A lone phenylalanine, set in a loop beside a threonine and a valine, marks one part of the site on our target, a bacterial HIT family protein. Elsewhere the site mixes aliphatic side chains with charged ones.

The target sequence is: MSDDVFCRIISGELPCRKIYEDEHTLVFLDAADDVDGHTLVIPKKHVKNILDCDKETLAHVIETVQKVAKHYVDDCGWGGVDVMNANEPCAGQTVFHLHFHLVPRKADDGLPSFPKYTGTKLSKDELWQSLKMV

Our starting minibinder, 87 residues long, is: GYEELLKKVLEEARKAKDPEEFLELIKEFLEKILPLVKDLDEESKSQIKSDARYYAYVVYDEFKEENPVDEDFDNRFRSILEKFKKQ

Backbone model:
């Protein structure tokens, strides 16, 4: 896992269209042509996803996510930003190096923002009792 | 293993003389990855397939910078990658 494609981008073995870089994080355009401005924010430290990420690395990544999103809105003329992260294969993760997706948005762009879900199968009280933290 | 294939595609694709030769090289490269991953666990398979797609995009960008191409070339490239992604 530490030899993934993102590690090779960080090391310079593979090129990327870099947007931002600091000591702890790297930001670049996603290689696929699926939507304008699809951006990836990754830690330089290899961690699989938010479930195994140390507090300090997560803080650096989230700070960079905020910085880039503000840049897109404040400086680049976008109206908003979707921030997405998938953790584990069942949630759609396919590269096992922590990464956040940013998709800049503008009014009337015609793009969906969130998946359409089909409703709950358990009562709200059952879900609440099972999920709440103490 | 597949790491040698990744290195080889970079070398060979950079030598492609025309769009048809390039697309055939990419198709062959991706087809050679599939048997190498079929018996691996789902995480390893997913990771290697994602790596292979990234390498394909790297050389695709490089080819377009040096060679005139059209929309048909772009559509055919995307079709090759989409087929691979589903396999």
């Amino acid at each position: 896992m530490s030899d993934d494609v993102f590690c090779r981008i960080i090391s310079g073995e593979l090129p990327c269209r870099k947007i931002y870089e600091d000591e702890h994080t790297l930001v670049f355009l996603d290689a696929a042509d699926d939507v304008d401005g699809h951006t990836l924010v990754i830690p330089k430290k290899h961690v699989k996803n938010i479930l195994d990420c140390d507090k300090e690395t997560l803080a650096h990544v989230i700070e960079t996510v905020q910085k880039v999103a503000k840049h897109y809105v404040d400086d680049c003329g976008w109206g908003g930003v979707d921030v997405m992260n998938a953790n584990e294969p069942c949630a759609g993760q396919t590269v096992f190096h922590l990464h956040f997706h940013l998709v800049p948005r503008k009014a009337d762009d015609g793009l969906p923002s969130f998946p359409k879900y089909t409703g709950t199968k358990l009562s709200k009280d059952e879900l609440w009792q099972s999920l709440k933290m103490v | 293993g597949y790491e040698e294939l990744l290195k080889k595609v970079l070398e060979e694709a950079r030598k492609a003389k025309d769009p048809e030769e390039f697309l055939e090289l990419i198709k062959e490269f991706l087809e050679k990855i599939l048997p190498l991953v079929k018996d691996l666990d789902e995480e390893s398979k997913s990771q290697i397939k994602s790596d292979a797609r990234y390498y394909a995009y790297v050389v695709y960008d490089e080819f377009k910078e040096e060679n005139p191409v059209d929309e048909d070339f772009d559509n055919r490239f995307r079709s090759i990658l989409e087929k691979f992604k589903k396999q």

Every structure and binding effect we discuss comes from computation, with nothing measured.

The binder's third helix supplies most of the interface. Its E43, S46 and Q47 meet the target loop carrying T94, V95 and F96, while its Y54, Y55 and V58 lie against the patch around target L14 and P15. Each round mutates the best design so far, which we call the parent.

Binder S44 has no steady contact, and D51 hydrogen-bonds to the backbone of target V5. What is your verdict on S44D with D51E: a help, a hindrance, or neither? Neither, really, by prediction, so the parent stays. The longer glutamate rests on target V5 and forms a salt bridge with R8, but the backbone bond is gone, perhaps an even trade.

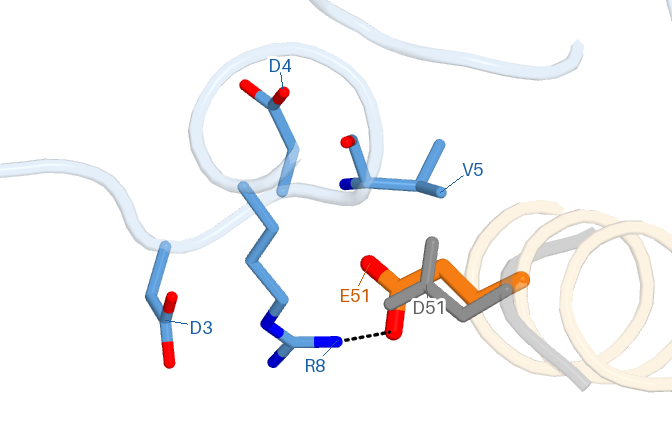
D51E is shown with the old side chain gray, the new one orange, and target D3, D4, V5 and R8 blue. Only one of the repeated predictions is pictured each time, with dashes for its possible hydrogen bonds; a bond that most other predictions lack is treated as absent in the text.

Binder E3, on the first helix, has no steady partner, while D61 forms a salt bridge with target R17. How would you rate E3I with D61N? The pair is predicted to hurt. Isoleucine finds target R8, but the uncharged asparagine only grazes R17 and A31. The lost charge pair is a plausible cause.

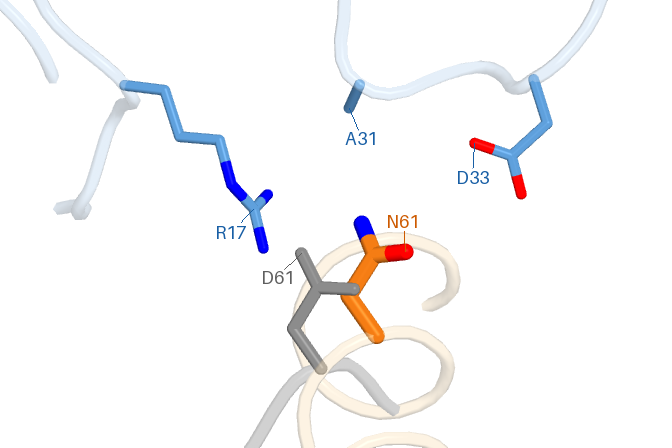
D61N is shown with target R17, A31 and D33.

Binder Y2 brushes target R8, and R78, on the fourth helix, makes a salt bridge with target D33. If we introduce Y2D and R78K, should we expect improvement? No, expect no meaningful change. The aspartate holds no contact, and lysine lies against target D33 without the bridge, which suggests that this bridge is dispensable.

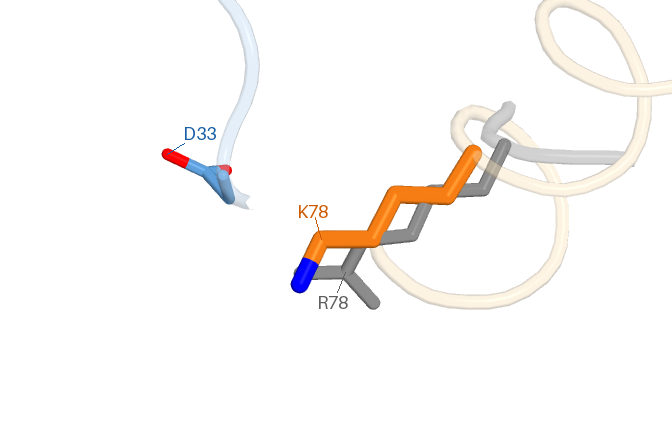
R78K is shown beside target D33.

Binder Y55 rests on target L14, and D61 pairs with target R17. Do Y55H and D61M make a weaker binder? Yes, weaker in the model. Histidine still meets target L14, but methionine hardly reaches R17, and binder S46 loses its hydrogen bond. Removing D61's charge has now twice accompanied a decline, though always with a second mutation.

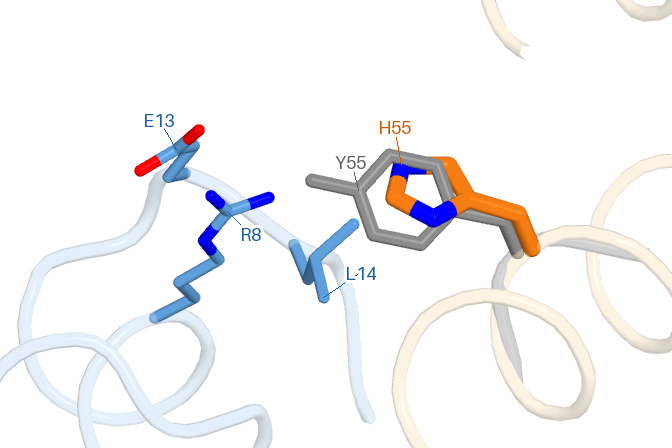
Y55H is shown with target R8, E13 and L14.

Binder Y57 covers target A31 and A32, and V58 sits on target P15. Is binding lower or higher after Y57L with V58M? Predicted binding is lower. Leucine keeps only target A32, methionine spreads over I9, L14 and P15, and the binder shifts, pulling its E43 off target F96. The original shapes may seat the helix better.

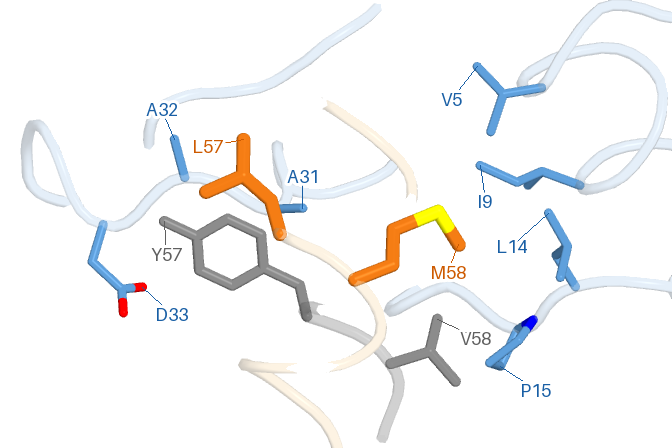
Y57L and V58M are shown with target I9, L14, P15, A31 and A32.

Binder S50 only skims target T94 and V95. Does S50A reduce affinity? No, it leaves the computed affinity about as it is. Alanine skims the same residues, so the hydroxyl seems to add little here. Our parent is still the starting design.

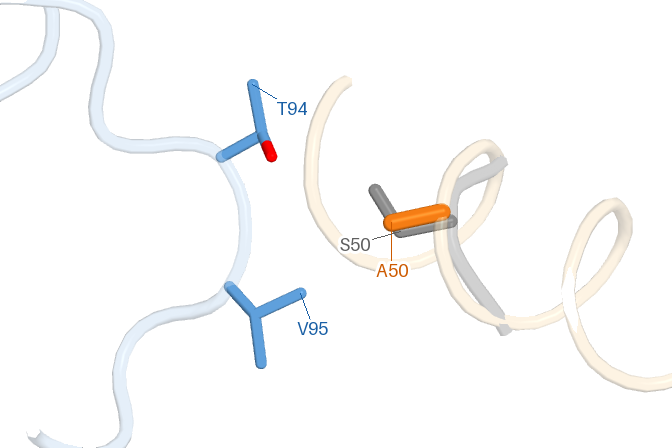
S50A is shown beside target T94 and V95.

Binder S46 hydrogen-bonds to the backbone of target T94, and R78 pairs with target D33. Are S46I and R78H a help, a hindrance, or neither? A predicted help, and both pass into the new parent. Isoleucine nestles against target P89, T94 and F96, while histidine hydrogen-bonds to D33. Covering the nonpolar proline and phenylalanine rings may outweigh the lost backbone bond, although we cannot separate the two mutations.

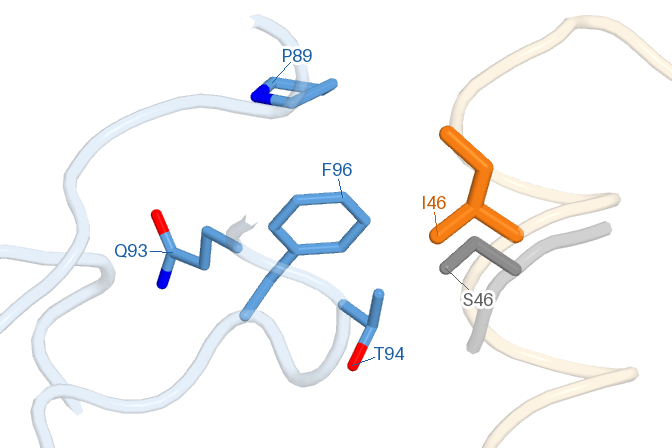
S46I is shown with target P89, Q93, T94 and F96.

Binder I46 now occupies that loop patch, and V59 has no steady target contact. Would you rate I46S with V59Y as helpful, harmful or neutral? Harmful, the model says. Serine just grazes target Q93 and T94, tyrosine finds no partner, and binder E65 loses a salt bridge to target R17. This fits a preference for nonpolar bulk at 46, though the tyrosine could carry its own cost.

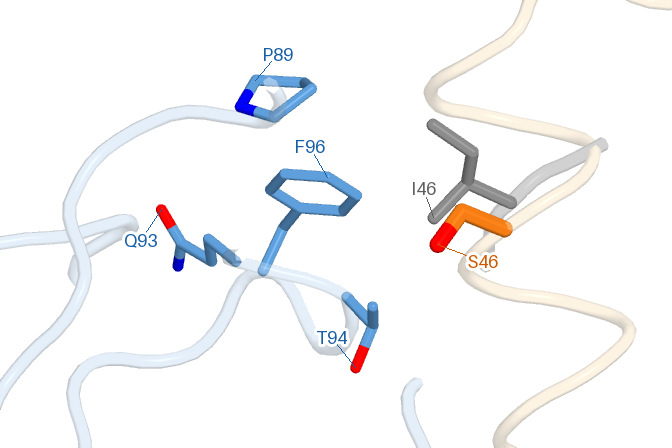
I46S is shown with target P89, Q93, T94 and F96.

In this parent, I46 touches target P89, T94 and F96, and D51 simply leans on target V5. Should we expect I46L with D51E to improve the binder? Yes, improvement is expected, and this becomes the parent. Leucine covers the same patch, glutamate adds a salt bridge to target R8, and binder Q47 and Y54 gain hydrogen bonds to the target backbone. D51E brought no gain alongside S44D, so the benefit may depend on its new company.

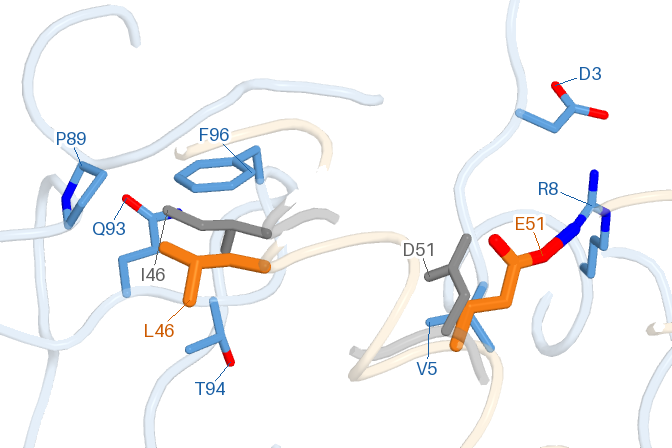
I46L and D51E are shown with target V5, R8, P89, T94 and F96.

Binder E51 engages target V5 and R8. Binder Y54 lies among target V5, I9, L14 and A31 and hydrogen-bonds to the backbone of P15. Do E51W and Y54F weaken binding? Yes, it is predicted to be far weaker. Phenylalanine keeps the nonpolar contacts but has no hydroxyl for the backbone, and tryptophan leaves target V5 and R8 for D3. Binder Q47 and S50 also lose their hydrogen bonds to the target loop. Either mutation could be responsible.

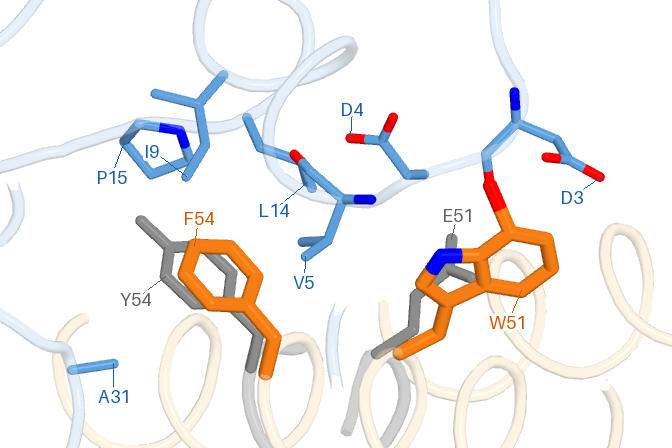
E51W and Y54F are shown with target D3, V5, I9, L14, P15 and A31.

Binder Y55 lies against target L14. Is binding higher or lower after Y55I alone? Much lower, as computed. Isoleucine still touches target L14, but further along the helix binder E42 leaves target P89, and Q47 loses its backbone bond to target T94. The broad ring may help position the helix, though the contacts do not fully explain so large a drop.

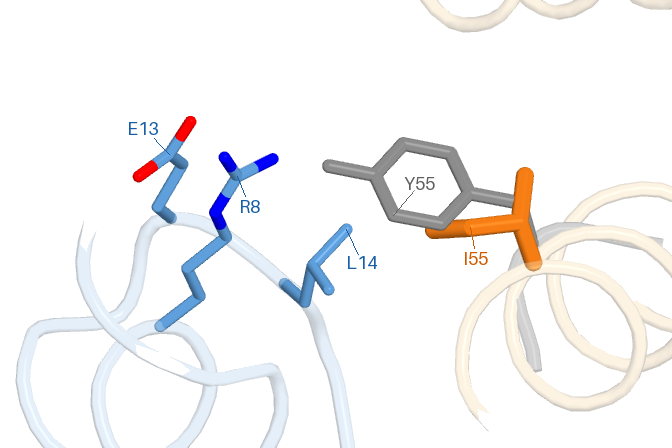
Y55I is shown with target R8, E13 and L14.

Binder E51 touches target V5 and pairs with R8. Does E51M reduce affinity? No, it raises the predicted affinity, and we carry it into a new parent. Methionine lies along target D4, V5 and R8, while binder E3 takes over the salt bridge to that arginine. A flexible, uncharged chain probably suits a spot where valine adjoins acidic residues, even though binder Q47 gives up its bonds to the target loop.

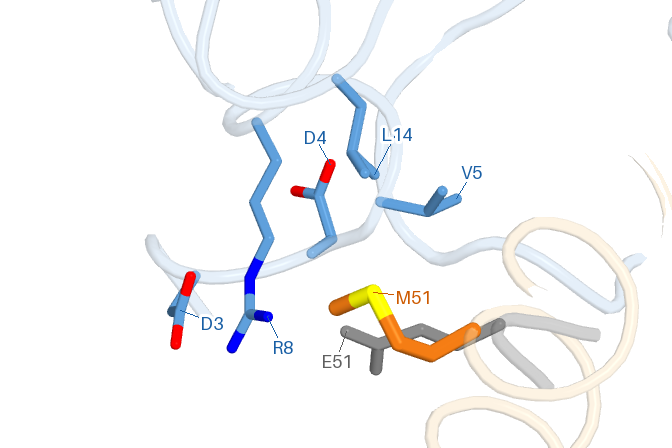
E51M is shown with target D3, D4, V5, R8 and L14.

Binder S50 now hydrogen-bonds to the backbone of target T94, and Y54 still spans its nonpolar patch and bonds to target P15. What is your verdict on S50A with Y54I? A hindrance, by prediction. Alanine rests on target T94 without the bond, and isoleucine reaches only V5. The lost ring is the likelier cause, but S50A was neutral only in a parent that lacked the serine's bond.

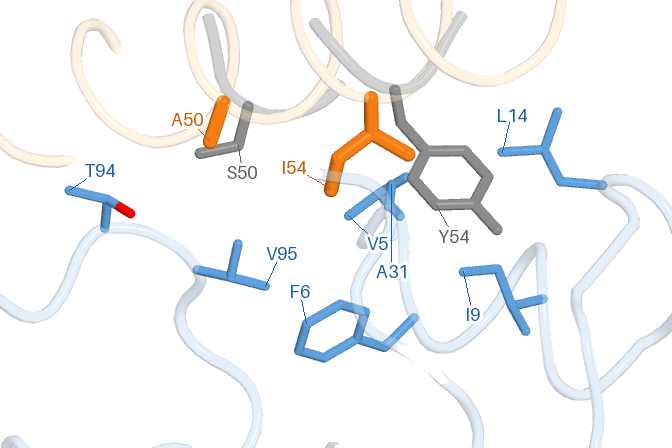
S50A and Y54I are shown with target V5, I9, L14, A31, T94 and V95.

Binder L46 covers target P89, T94 and F96, and V59 has no steady partner. Does L46I with V59A help, hurt, or come out neutral? Neutral in the model, so the parent keeps its leucine. Isoleucine meets the same residues and alanine meets none, suggesting that either branched side chain serves at 46.

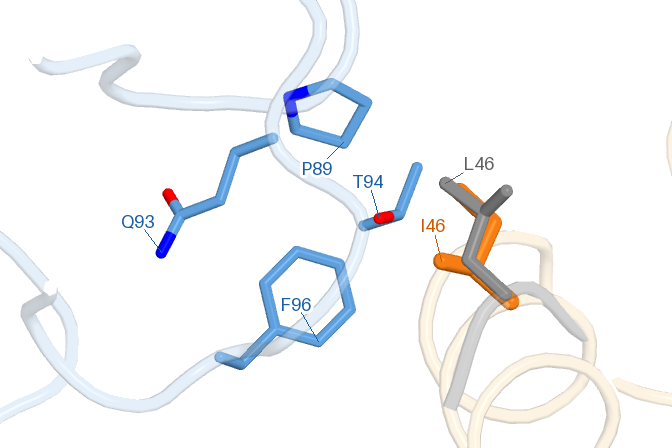
L46I is shown with target P89, Q93, T94 and F96.

Binder E3 pairs with target R8 but also sits near the like charge of target D3. If we introduce E3Y, should the binder improve? No, expect a decline. Tyrosine hydrogen-bonds to both target residues and lies against the arginine, yet these contacts apparently do not repay the lost salt bridge.

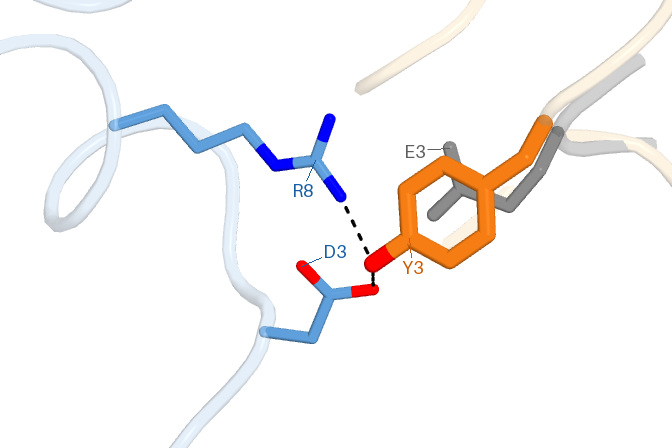
E3Y is shown beside target D3 and R8.

The parent thus keeps E3 paired with target R8, and Y54 among target V5, I9, L14 and A31. Do E3I and Y54I make a weaker binder? Yes, predicted to be far weaker. Binder I3 scarcely reaches target D3 and R8, and I54 retains only target V5. The fall is steeper than when Y54I came with S50A, perhaps because losing the salt bridge compounds losing the ring.

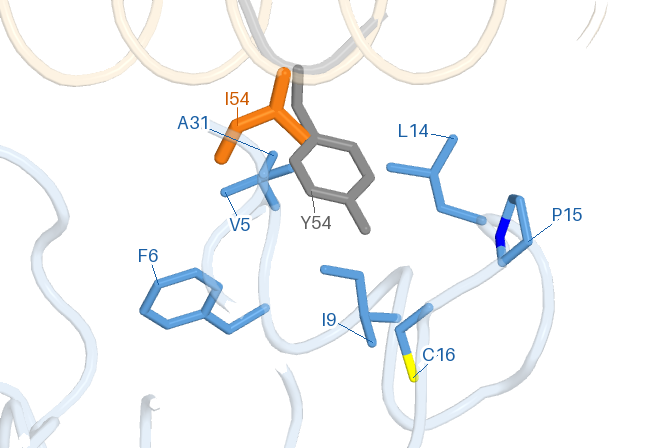
Y54I is shown with target V5, I9, L14, P15 and A31.

Binder Y2 brushes target R8, and L46 fits against target P89, T94 and F96. Is binding lower or higher after Y2G with L46W? Lower, as modelled. Glycine holds no contact, tryptophan keeps target T94 and F96 but misses P89, and binder S50 loses its hydrogen bond. The indole may be too bulky, or glycine may loosen the first helix.

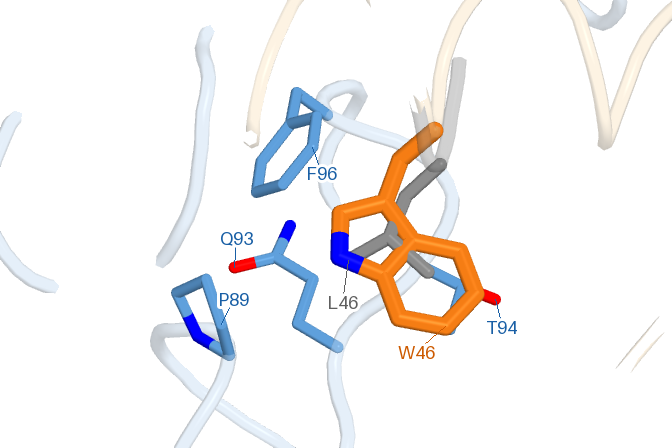
L46W is shown with target P89, Q93, T94 and F96.

Binder L81, on the fourth helix, makes no steady contact with the target. Does L81I reduce affinity? No, predicted affinity stays about the same, and the parent stands. Isoleucine makes no contact either, and so conservative a swap probably disturbs little.

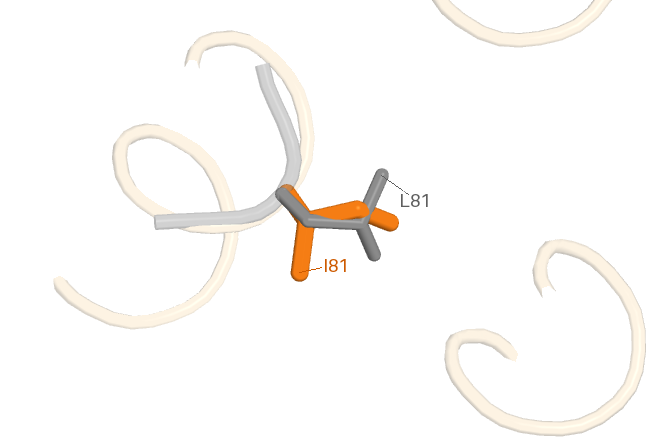
L81I is shown with no target residue near enough to draw.

The best design is therefore the parent made by E51M. It differs from the start by S46L, D51M and R78H, and is predicted to bind far better, with a confidently modelled interface.

Its sequence is: GYEELLKKVLEEARKAKDPEEFLELIKEFLEKILPLVKDLDEESKLQIKSMARYYAYVVYDEFKEENPVDEDFDNRFHSILEKFKKQ

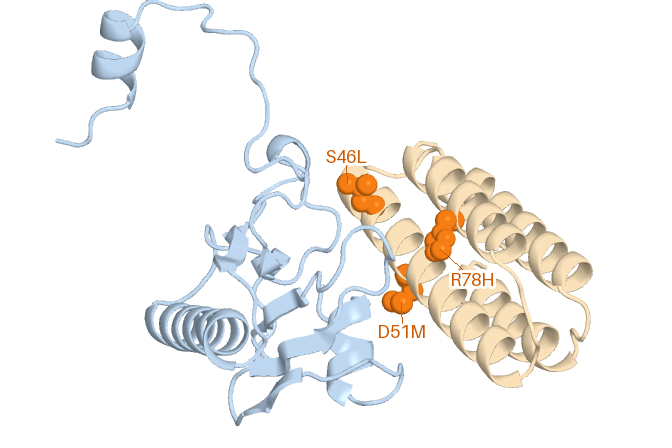
The whole final complex is shown with the target pale blue, the binder pale orange, and side chains that differ from the start as orange spheres.

So what does this target want from a binder? The predictions favor a helix that joins two largely nonpolar patches. Against target P89, T94 and F96, they prefer leucine or isoleucine at binder position 46. At the other patch, they prefer methionine at 51 for target V5 and its charged neighbors, tyrosine at 54 to cover the aliphatic cluster and bond to the backbone of target P15, and tyrosine at 55 over target L14. Binder Y57 and V58 also look worth keeping, although they were changed only together.

Around this core, the predictions favor acidic residues at binder positions 3 and 61, facing target R8 and R17, while position 78 seems to accept several polar side chains opposite target D33. Single mutations argue against isoleucine at binder position 55 and tyrosine at 3. Paired mutations argue, less directly, against replacing Y54, removing the charge at 61, or placing tryptophan at 46 or 51.